# Tuning a minibinder against translationally-controlled tumor protein

The target was translationally-controlled tumor protein.

Target sequence: MIIYRDIISRDELFSDIYKIREIANGLCLEVEGKMVSRTEGSIDDSLIGGNASAEGPEGEGTESTVVTGVDIVMNHHLQETSFTKEAYKKYIKDYMKSLKGKLEEQKPDRVKPFMTGAAEQIKHILANFNNYQFFIGENMNPDGMVALLDYREDGVTPYMIFFKDGLEMEKC

Starting binder: GEYFFPGRIYIDFNNLRVIIEKYSPEELRRRARERRRRGIGRVPPYVLRVYRRTRRGDELLWEFHLRSLRRAERVIEYLRRRQ

The predicted pose of the binder on its target:
């Protein structure tokens, strides 16, 4: 199994169990998830990414809650964040600068394609800003990658967008 | 310094101000209705906002949606370590 880890926060963001494809000329990975439901007697930290329903079966001494959410978010304990457009501009500018610095040290031939692709992708994100929900790794390191969540045209199939140059693959 | 108002926690350090609030029950119900198509699950009841204090006023940098105050401590520790 391959785990995709944030090179800055070291948080696990997703794995190879999902359908993954490159987008934006290799700048980003699009990771397709699915909506999952889980029955839980009480909601703990591992279930943050699900929708809750009070419509569980009644049992003696137990109350059940159905939590529905995006599998990627629930499996990897991704944490919800949000931004104004202005706050996101500040965040992404600093984040891209951090990635550029790492590429200059480790993969200098990636720097120019990365900077060109990043500018295009940021324009796209800002043009569609209200369509996205935002998630960060489990430890909520503000220097780390913020991934985007959106849905296919069917309104029910989730996918997430990650910056490929901010990821390290780890074989398990 | 840290101080409290009802429903809010204020923490200042360096050039940052952190404000932690618990959503009112009315606000939680409204947000829960809005999340039906987002697939995120239960609405986290706390929001932690990070501001940079500047001469022109406070600039919002982050909003974290938290299920517990214990999780807020983790974010605050990251921010303190940046000194």
């Amino acid at each position: 199994m391959i785990i995709y880890r944030d090179i800055i926060s070291r948080d696990e963001l997703f794995s190879d169990i999902y359908k993954i494809r490159e987008i934006a000329n290799g700048l980003c990975l699009e990771v397709e998830g699915k909506m999952v439901s889980r029955t839980e007697g009480s909601i703990d930290d591992s279930l943050i990414g699900g929708n809750a329903s009070a419509e569980g079966p009644e049992g003696e001494g137990t109350e059940s809650t159905v939590v529905t959410g995006v599998d990627i978010v629930m499996n990897h304990h991704l944490q919800e964040t949000s931004f104004t457009k202005e706050a996101y501009k500040k965040y992404i500018k600093d984040y891209m600068k951090s990635l550029k610095g790492k590429l200059e040290e480790q993969k200098p031939d990636r720097v120019k394609p990365f900077m060109t692709g990043a500018a295009e992708q940021i324009k796209h994100i800002l043009a569609n800003f209200n369509n996205y929900q935002f998630f960060i790794g489990e430890n909520m390191n503000p220097d780390g990658m913020v991934a985007l969540l959106d849905y296919r045209e069917d309104g029910v199939t989730p996918y997430m967008i990650f910056f490929k140059d901010g990821l390290e693959m780890e074989k398990c | 310094g840290e101080y409290f108002f009802p429903g809010r926690i204020y923490i200042d350090f360096n050039n940052l101000r952190v404000i932690i609030e618990k959503y009112s029950p009315e606000e939680l119900r409204r947000r829960a209705r809005e999340r039906r198509r987002r697939g995120i699950g239960r609405v986290p009841p706390y929001v932690l906002r990070v501001y940079r204090r500047t001469r022109r006023g406070d600039e919002l940098l982050w909003e974290f949606h938290l299920r517990s105050l214990r999780r807020a401590e983790r974010v605050i520790e990251y921010l303190r370590r940046r000194q």

Every structure and outcome below was computed, with none measured in an assay.

## The first helix, its loop and the second helix

The R35Y variant of the binder was predicted to lose affinity, so the starting design remained the baseline. Arg35, in the binder's first helix, had formed a salt bridge with the target's Glu80. Tyrosine still hydrogen-bonded there, but a neutral hydroxyl was probably a poorer partner for the carboxylate.

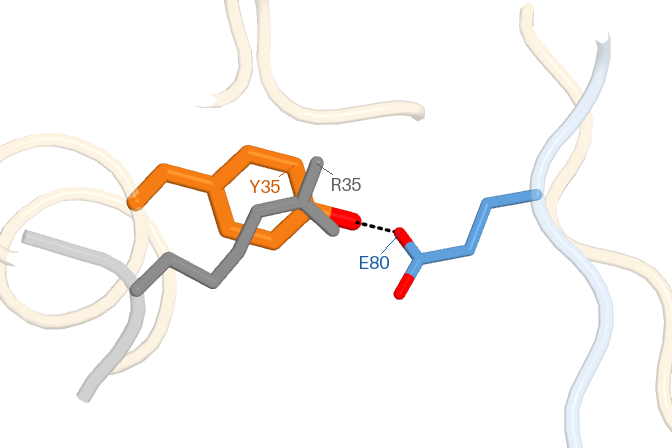
R35Y beside target Glu80, with the old side chain gray, the new one orange and the target blue. Each close-up shows one of several predicted models, with close polar atoms joined by dashes; only those that persist from model to model count as bonds in the text.

For the G39P/R82T variant, the predicted strength of binding grew, and it became the baseline. The binder's loop residue Gly39 had only grazed the target, whereas proline rested against target Met35, Asn51 and Thr68 and may have stiffened the loop. In the second helix, Thr82 gave up the salt bridge to target Asp143, while binder Tyr78 gained hydrogen bonds to Asp143 and Asn141. This step could not separate the two mutations.

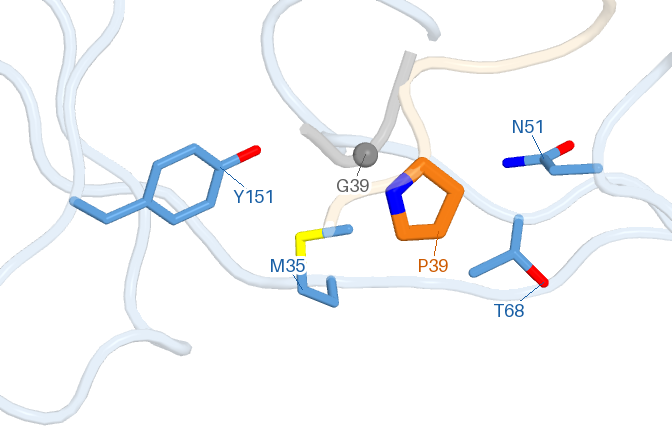
G39P with target Met35, Asn51, Thr68 and Tyr151.

## The binder's strands

With L66A, the baseline was predicted to remain the better binder. Leu66, in the binder's fourth strand, had leaned on target Met140, which alanine hardly reached. The binder moved, and both Arg35 and His65 lost their hold on target Glu80, so the leucine may have helped seat the strand.

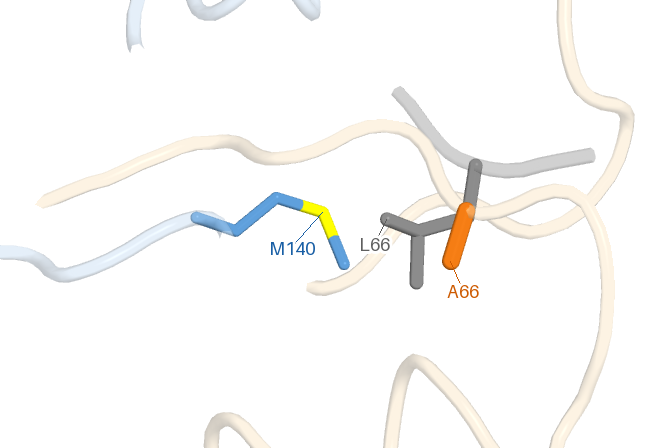
L66A beside target Met140.

The R52A variant's predicted affinity decreased, and it was dropped. Neither side chain at this third-strand position touched the target consistently. The binder settled differently and its Ile40 left target Glu80, but the contacts offered no direct explanation.

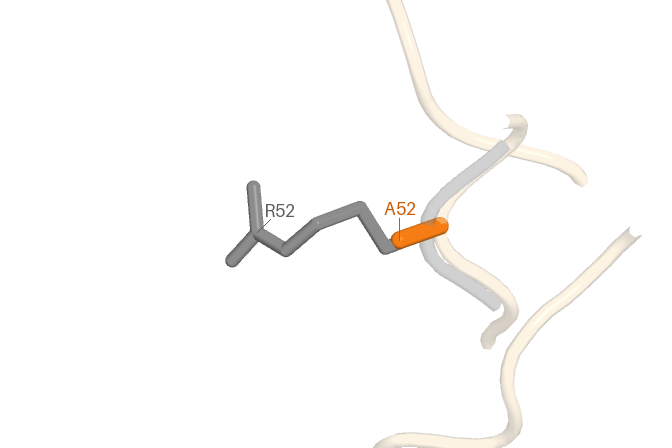
R52A, with no target residue near enough to draw.

Following W62I/R71I, the binder was expected to bind far less tightly, and the pair was discarded. Binder Trp62 had spanned target Thr81, Phe83, Tyr91, Ile136, Pro142 and Val146; isoleucine reached only the first two. In the second helix, Ile71 stayed against target Met140 but could not replace arginine's hydrogen bond to the Glu138 backbone. The binder also shifted and lost loop contacts. Either mutation could have been responsible.

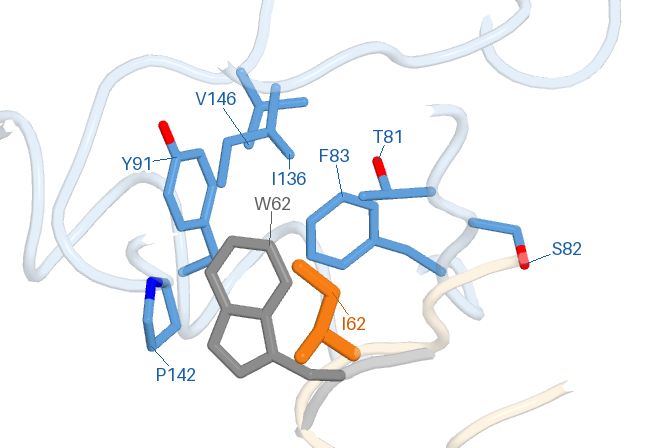
W62I with target residues including Thr81, Phe83, Ile136 and Pro142.

For the L60T variant, predicted affinity fell far below the baseline, which stood. Binder Leu60 had merely brushed target Thr84, Ala87 and Lys90, and threonine brushed only Ala87. Such faint contacts did not explain the loss; perhaps leucine supported the binder's own fold.

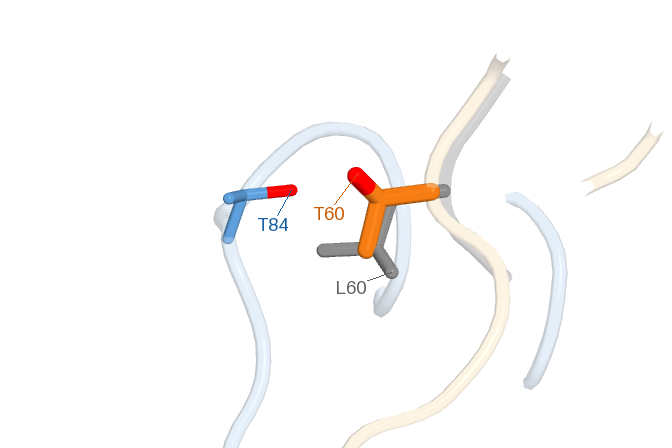
L60T near target Thr84.

The E63D variant was predicted to lose a great deal of affinity and was rejected. Like glutamate, the binder's Asp63 hydrogen-bonded to target Thr81 and Ser82, including the backbone pairing with Ser82. However, the binder was displaced and its Pro39 left target Thr68. The shorter side chain may have kept those bonds only at the cost of a poorer overall fit.

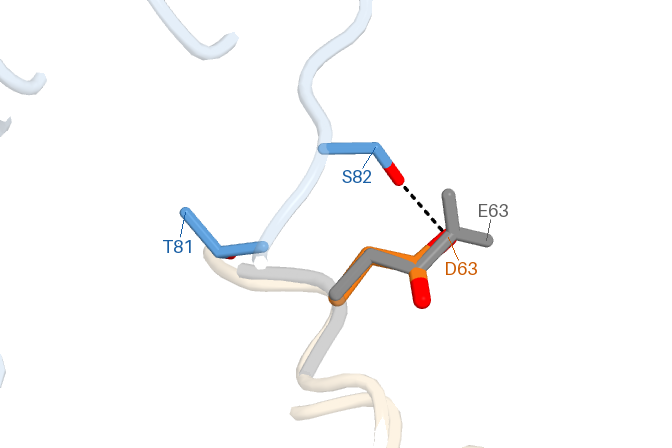
E63D with target Thr81 and Ser82.

For the W62Q variant, the computed strength of binding grew, making it the new baseline. Binder Gln62 gave up most of tryptophan's broad hydrophobic contact, but stayed against target Phe83 and added a hydrogen bond to Thr81. A slimmer, neutral polar side chain apparently suited this spot, even though binder Arg52 now lay near the like-charged target Lys90.

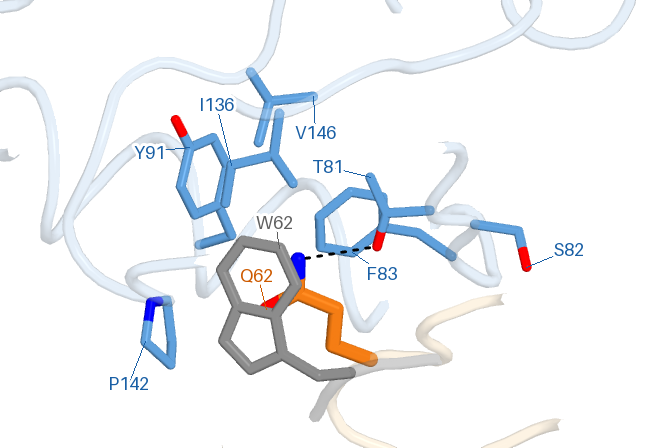
W62Q with target residues including Thr81, Phe83, Tyr91 and Val146.

When L66A was tried on this baseline, the two designs were predicted to be about matched, and Leu66 was retained. This time alanine did reach target Met140. As the binder repositioned, its Arg71 gained a salt bridge to target Glu138, while its His65 lost side-chain contacts with Thr81 and Ser82. These changes may have cancelled out, and the cost of alanine evidently depended on the surrounding design.

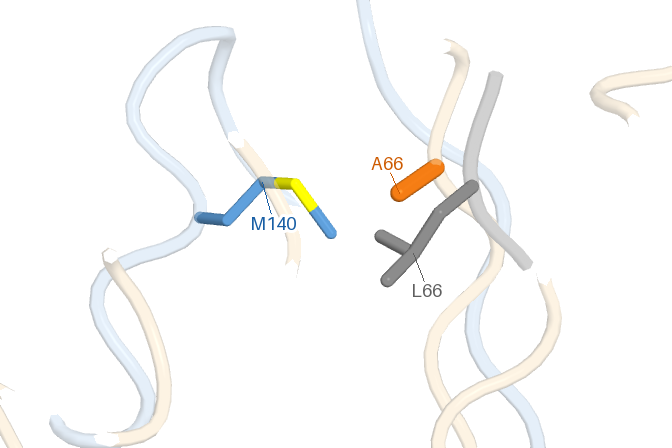
L66A in the Gln62 binder, beside target Met140.

The Q62V/R70H variant's predicted affinity decreased sharply, so neither mutation was kept. Binder Val62 touched target Thr81 and Phe83 but lacked glutamine's hydrogen bond, and in the altered arrangement binder Glu63 also lost its bond to Thr81. Position 70, in the second helix, made no lasting contact either way. Suspicion fell on valine, though histidine could not be cleared.

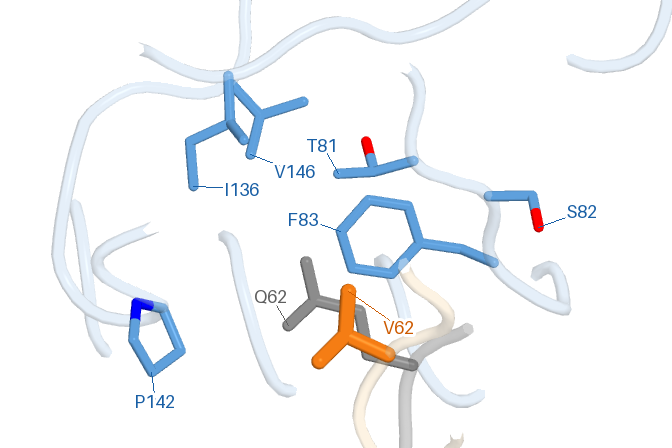
Q62V with target residues including Thr81, Ser82 and Phe83.

## The helices and the sheet beside them

Following T82R, the binder was expected to bind more tightly, and this became the baseline. Binder Thr82 had scarcely reached target Asp143. The restored arginine formed a salt bridge with it and lay against Pro142, while binder Tyr78 traded its hydrogen bond to Asn141 for contact with Met140. Length and positive charge seemed to suit this acidic spot, which also suggested that proline had driven the earlier G39P/R82T gain.

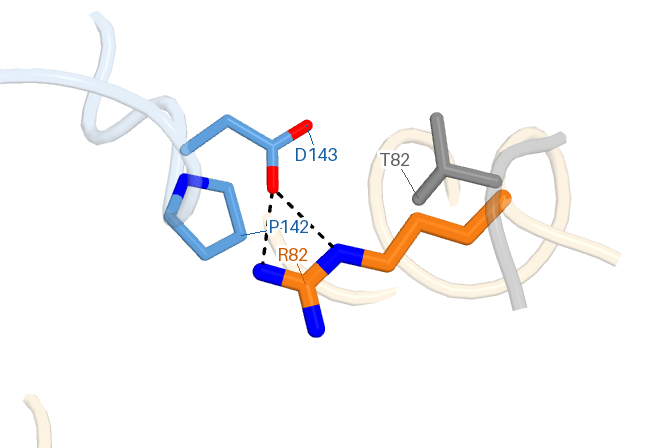
T82R with target Pro142 and Asp143.

For the R38I/F64V variant, predicted affinity fell steeply, leaving the baseline in place. The binder's loop residue Arg38 had lain against target Tyr151 and hydrogen-bonded to the Gly155 backbone; isoleucine did neither. In the fourth strand, valine touched target Met140 instead of Ile136 and Pro142, which phenylalanine had covered. The binder moved, and its Gly41 lost backbone pairing with target Thr68. Both side chains had lost reach, so the blame could not be divided.

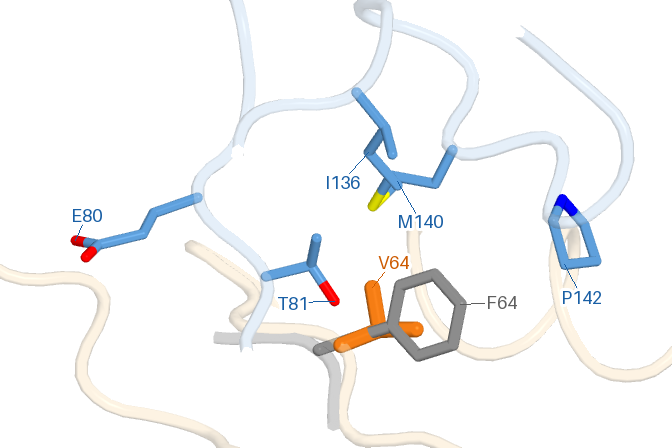
F64V with target residues including Ile136, Met140 and Pro142.

The R31K variant was predicted to keep about the same affinity and was not adopted. This position in the binder's first helix had no stable contact before or after, and the positive charge was preserved.

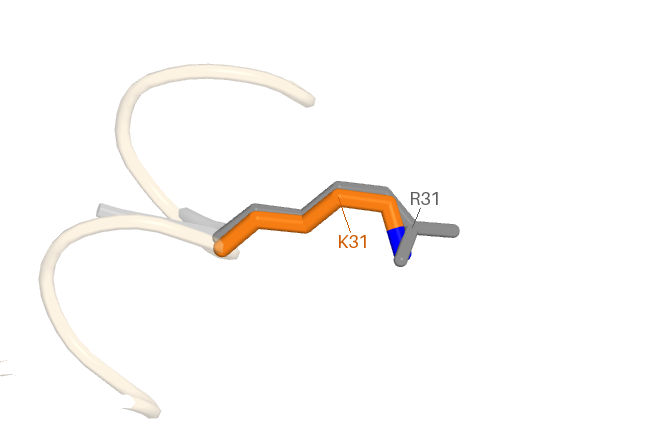
R31K, with no target residue close enough to show.

For the R55P variant, the modelled strength of binding persisted, and the baseline stayed. Neither residue at this binder loop position engaged the target, and the loop apparently tolerated proline's rigidity.

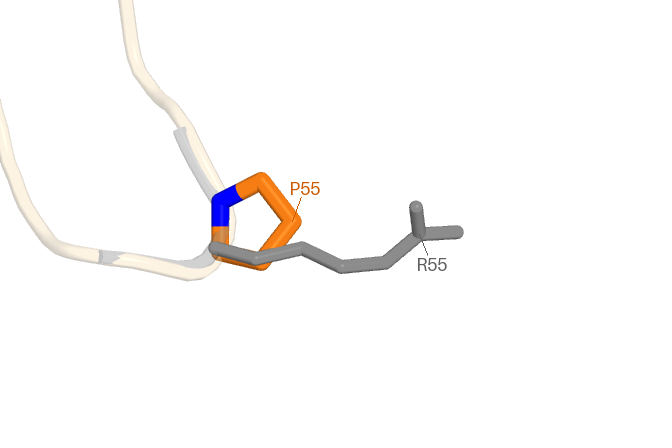
R55P, with no target residue within drawing range.

Against Q62R, the baseline was predicted to be the better binder and was kept. Binder Arg62 preserved the contacts with target Thr81 and Phe83 and even added a hydrogen bond to the Pro142 backbone. The contacts alone did not account for the loss, but a charge may have been costly among so many nonpolar target side chains.

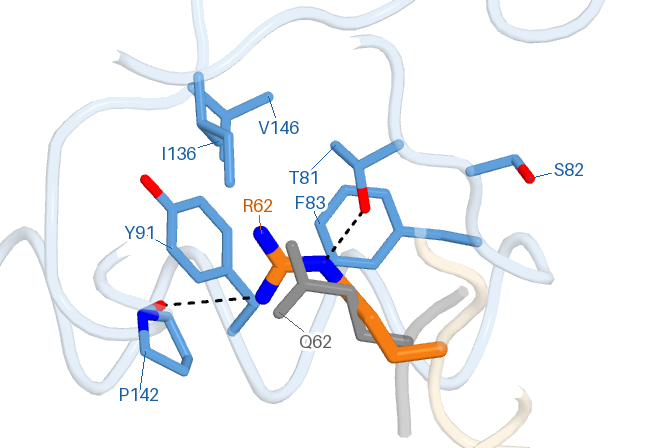
Q62R with target residues including Thr81, Phe83 and Pro142.

## The loop along target Thr68

The G41L variant's predicted affinity decreased greatly, and it was set aside. Binder Gly41 had paired backbone to backbone with target Thr68. Leucine touched target Val67 and Met74 instead, and the binder shifted. A side chain here probably disturbed a close fit that glycine allowed.

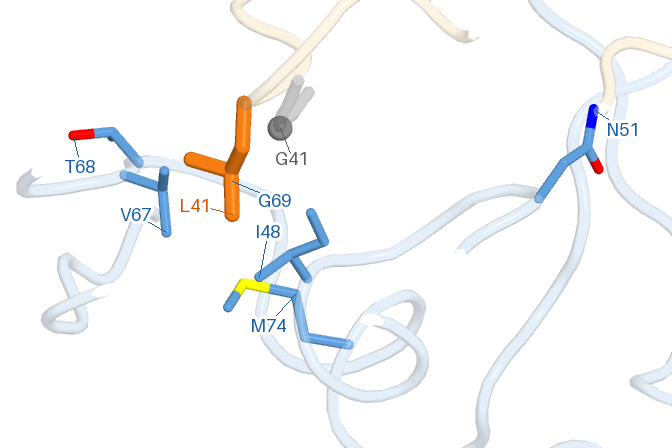
G41L with target residues including Val67, Thr68 and Met74.

Following R38V, the binder was expected to bind less tightly, so Arg38 stayed. Valine lost the contacts with target Tyr151 and Gly155, and neighbouring binder Pro39 moved from target Met35 and Thr68 to Val70 and Phe135. This single mutation suggested that arginine's long reach helped anchor the loop, in keeping with the R38I/F64V result.

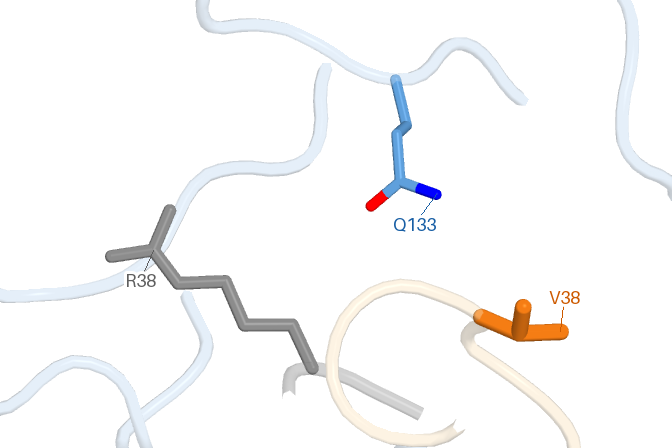
R38V near target Gln133, with the old binder overlaid on the new pose.

For the K22Y/G41N variant, predicted affinity fell far below the baseline, and it was rejected. Position 22, in the binder's second strand, had no regular target contact either way. Binder Asn41 kept the backbone pairing with target Thr68, yet the binder shifted, its Pro39 lost target Met35 and Thr68, and its Arg35 lost the Glu80 salt bridge. As with leucine, added bulk at 41 may have unsettled the loop, although K22Y was never tested alone.

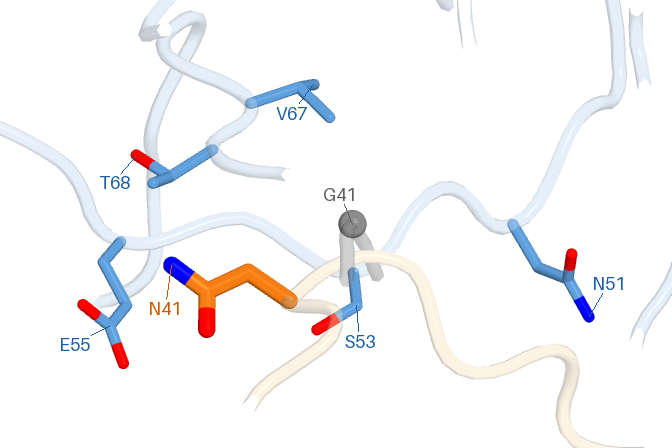
G41N with target residues including Asn51, Val67 and Thr68.

## The whole interface

The best design carried G39P and W62Q, with position 82 back to arginine. It was predicted to bind far better than the start, with a confidently modelled interface.

Final binder: GEYFFPGRIYIDFNNLRVIIEKYSPEELRRRARERRRRPIGRVPPYVLRVYRRTRRGDELLQEFHLRSLRRAERVIEYLRRRQ

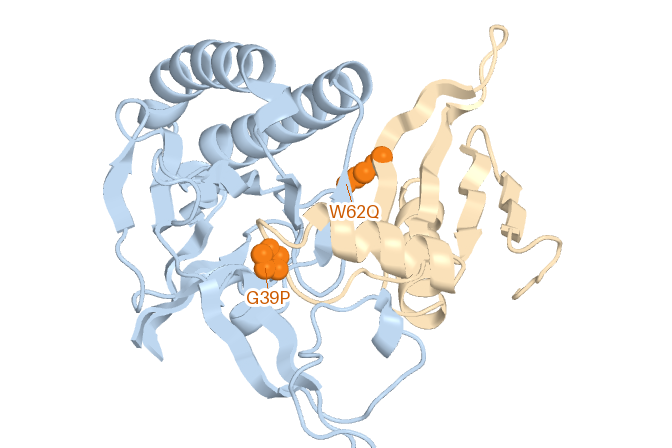
The final complex, with the target pale blue, the binder pale orange and side chains that differ from the start as orange spheres.

The predictions favored a binder whose fourth strand paired with the target's Glu80 to Ser82 stretch through Glu63 and His65. Beside these, binder position 62 did best as neutral, polar glutamine, ahead of tryptophan or arginine. The target's nonpolar Ile136, Met140 and Pro142 were covered by binder Phe64, Leu66, Val75, Tyr78 and Leu79, while binder arginines at 35 and 82 met target Glu80 and Asp143. In the binder's loop, the predictions favored long Arg38 reaching target Tyr151 and Gly155, proline at 39 against Met35 and Thr68, and glycine at 41.

They argued against adding a side chain at binder position 41, shortening Glu63 or Arg38, and making the L60T or R52A mutations, despite how little those two positions touched the target. Beta-branched residues at 62 also fared badly, though only in double mutants. Binder positions 31 and 55 tolerated the mutations tried, without predicted benefit.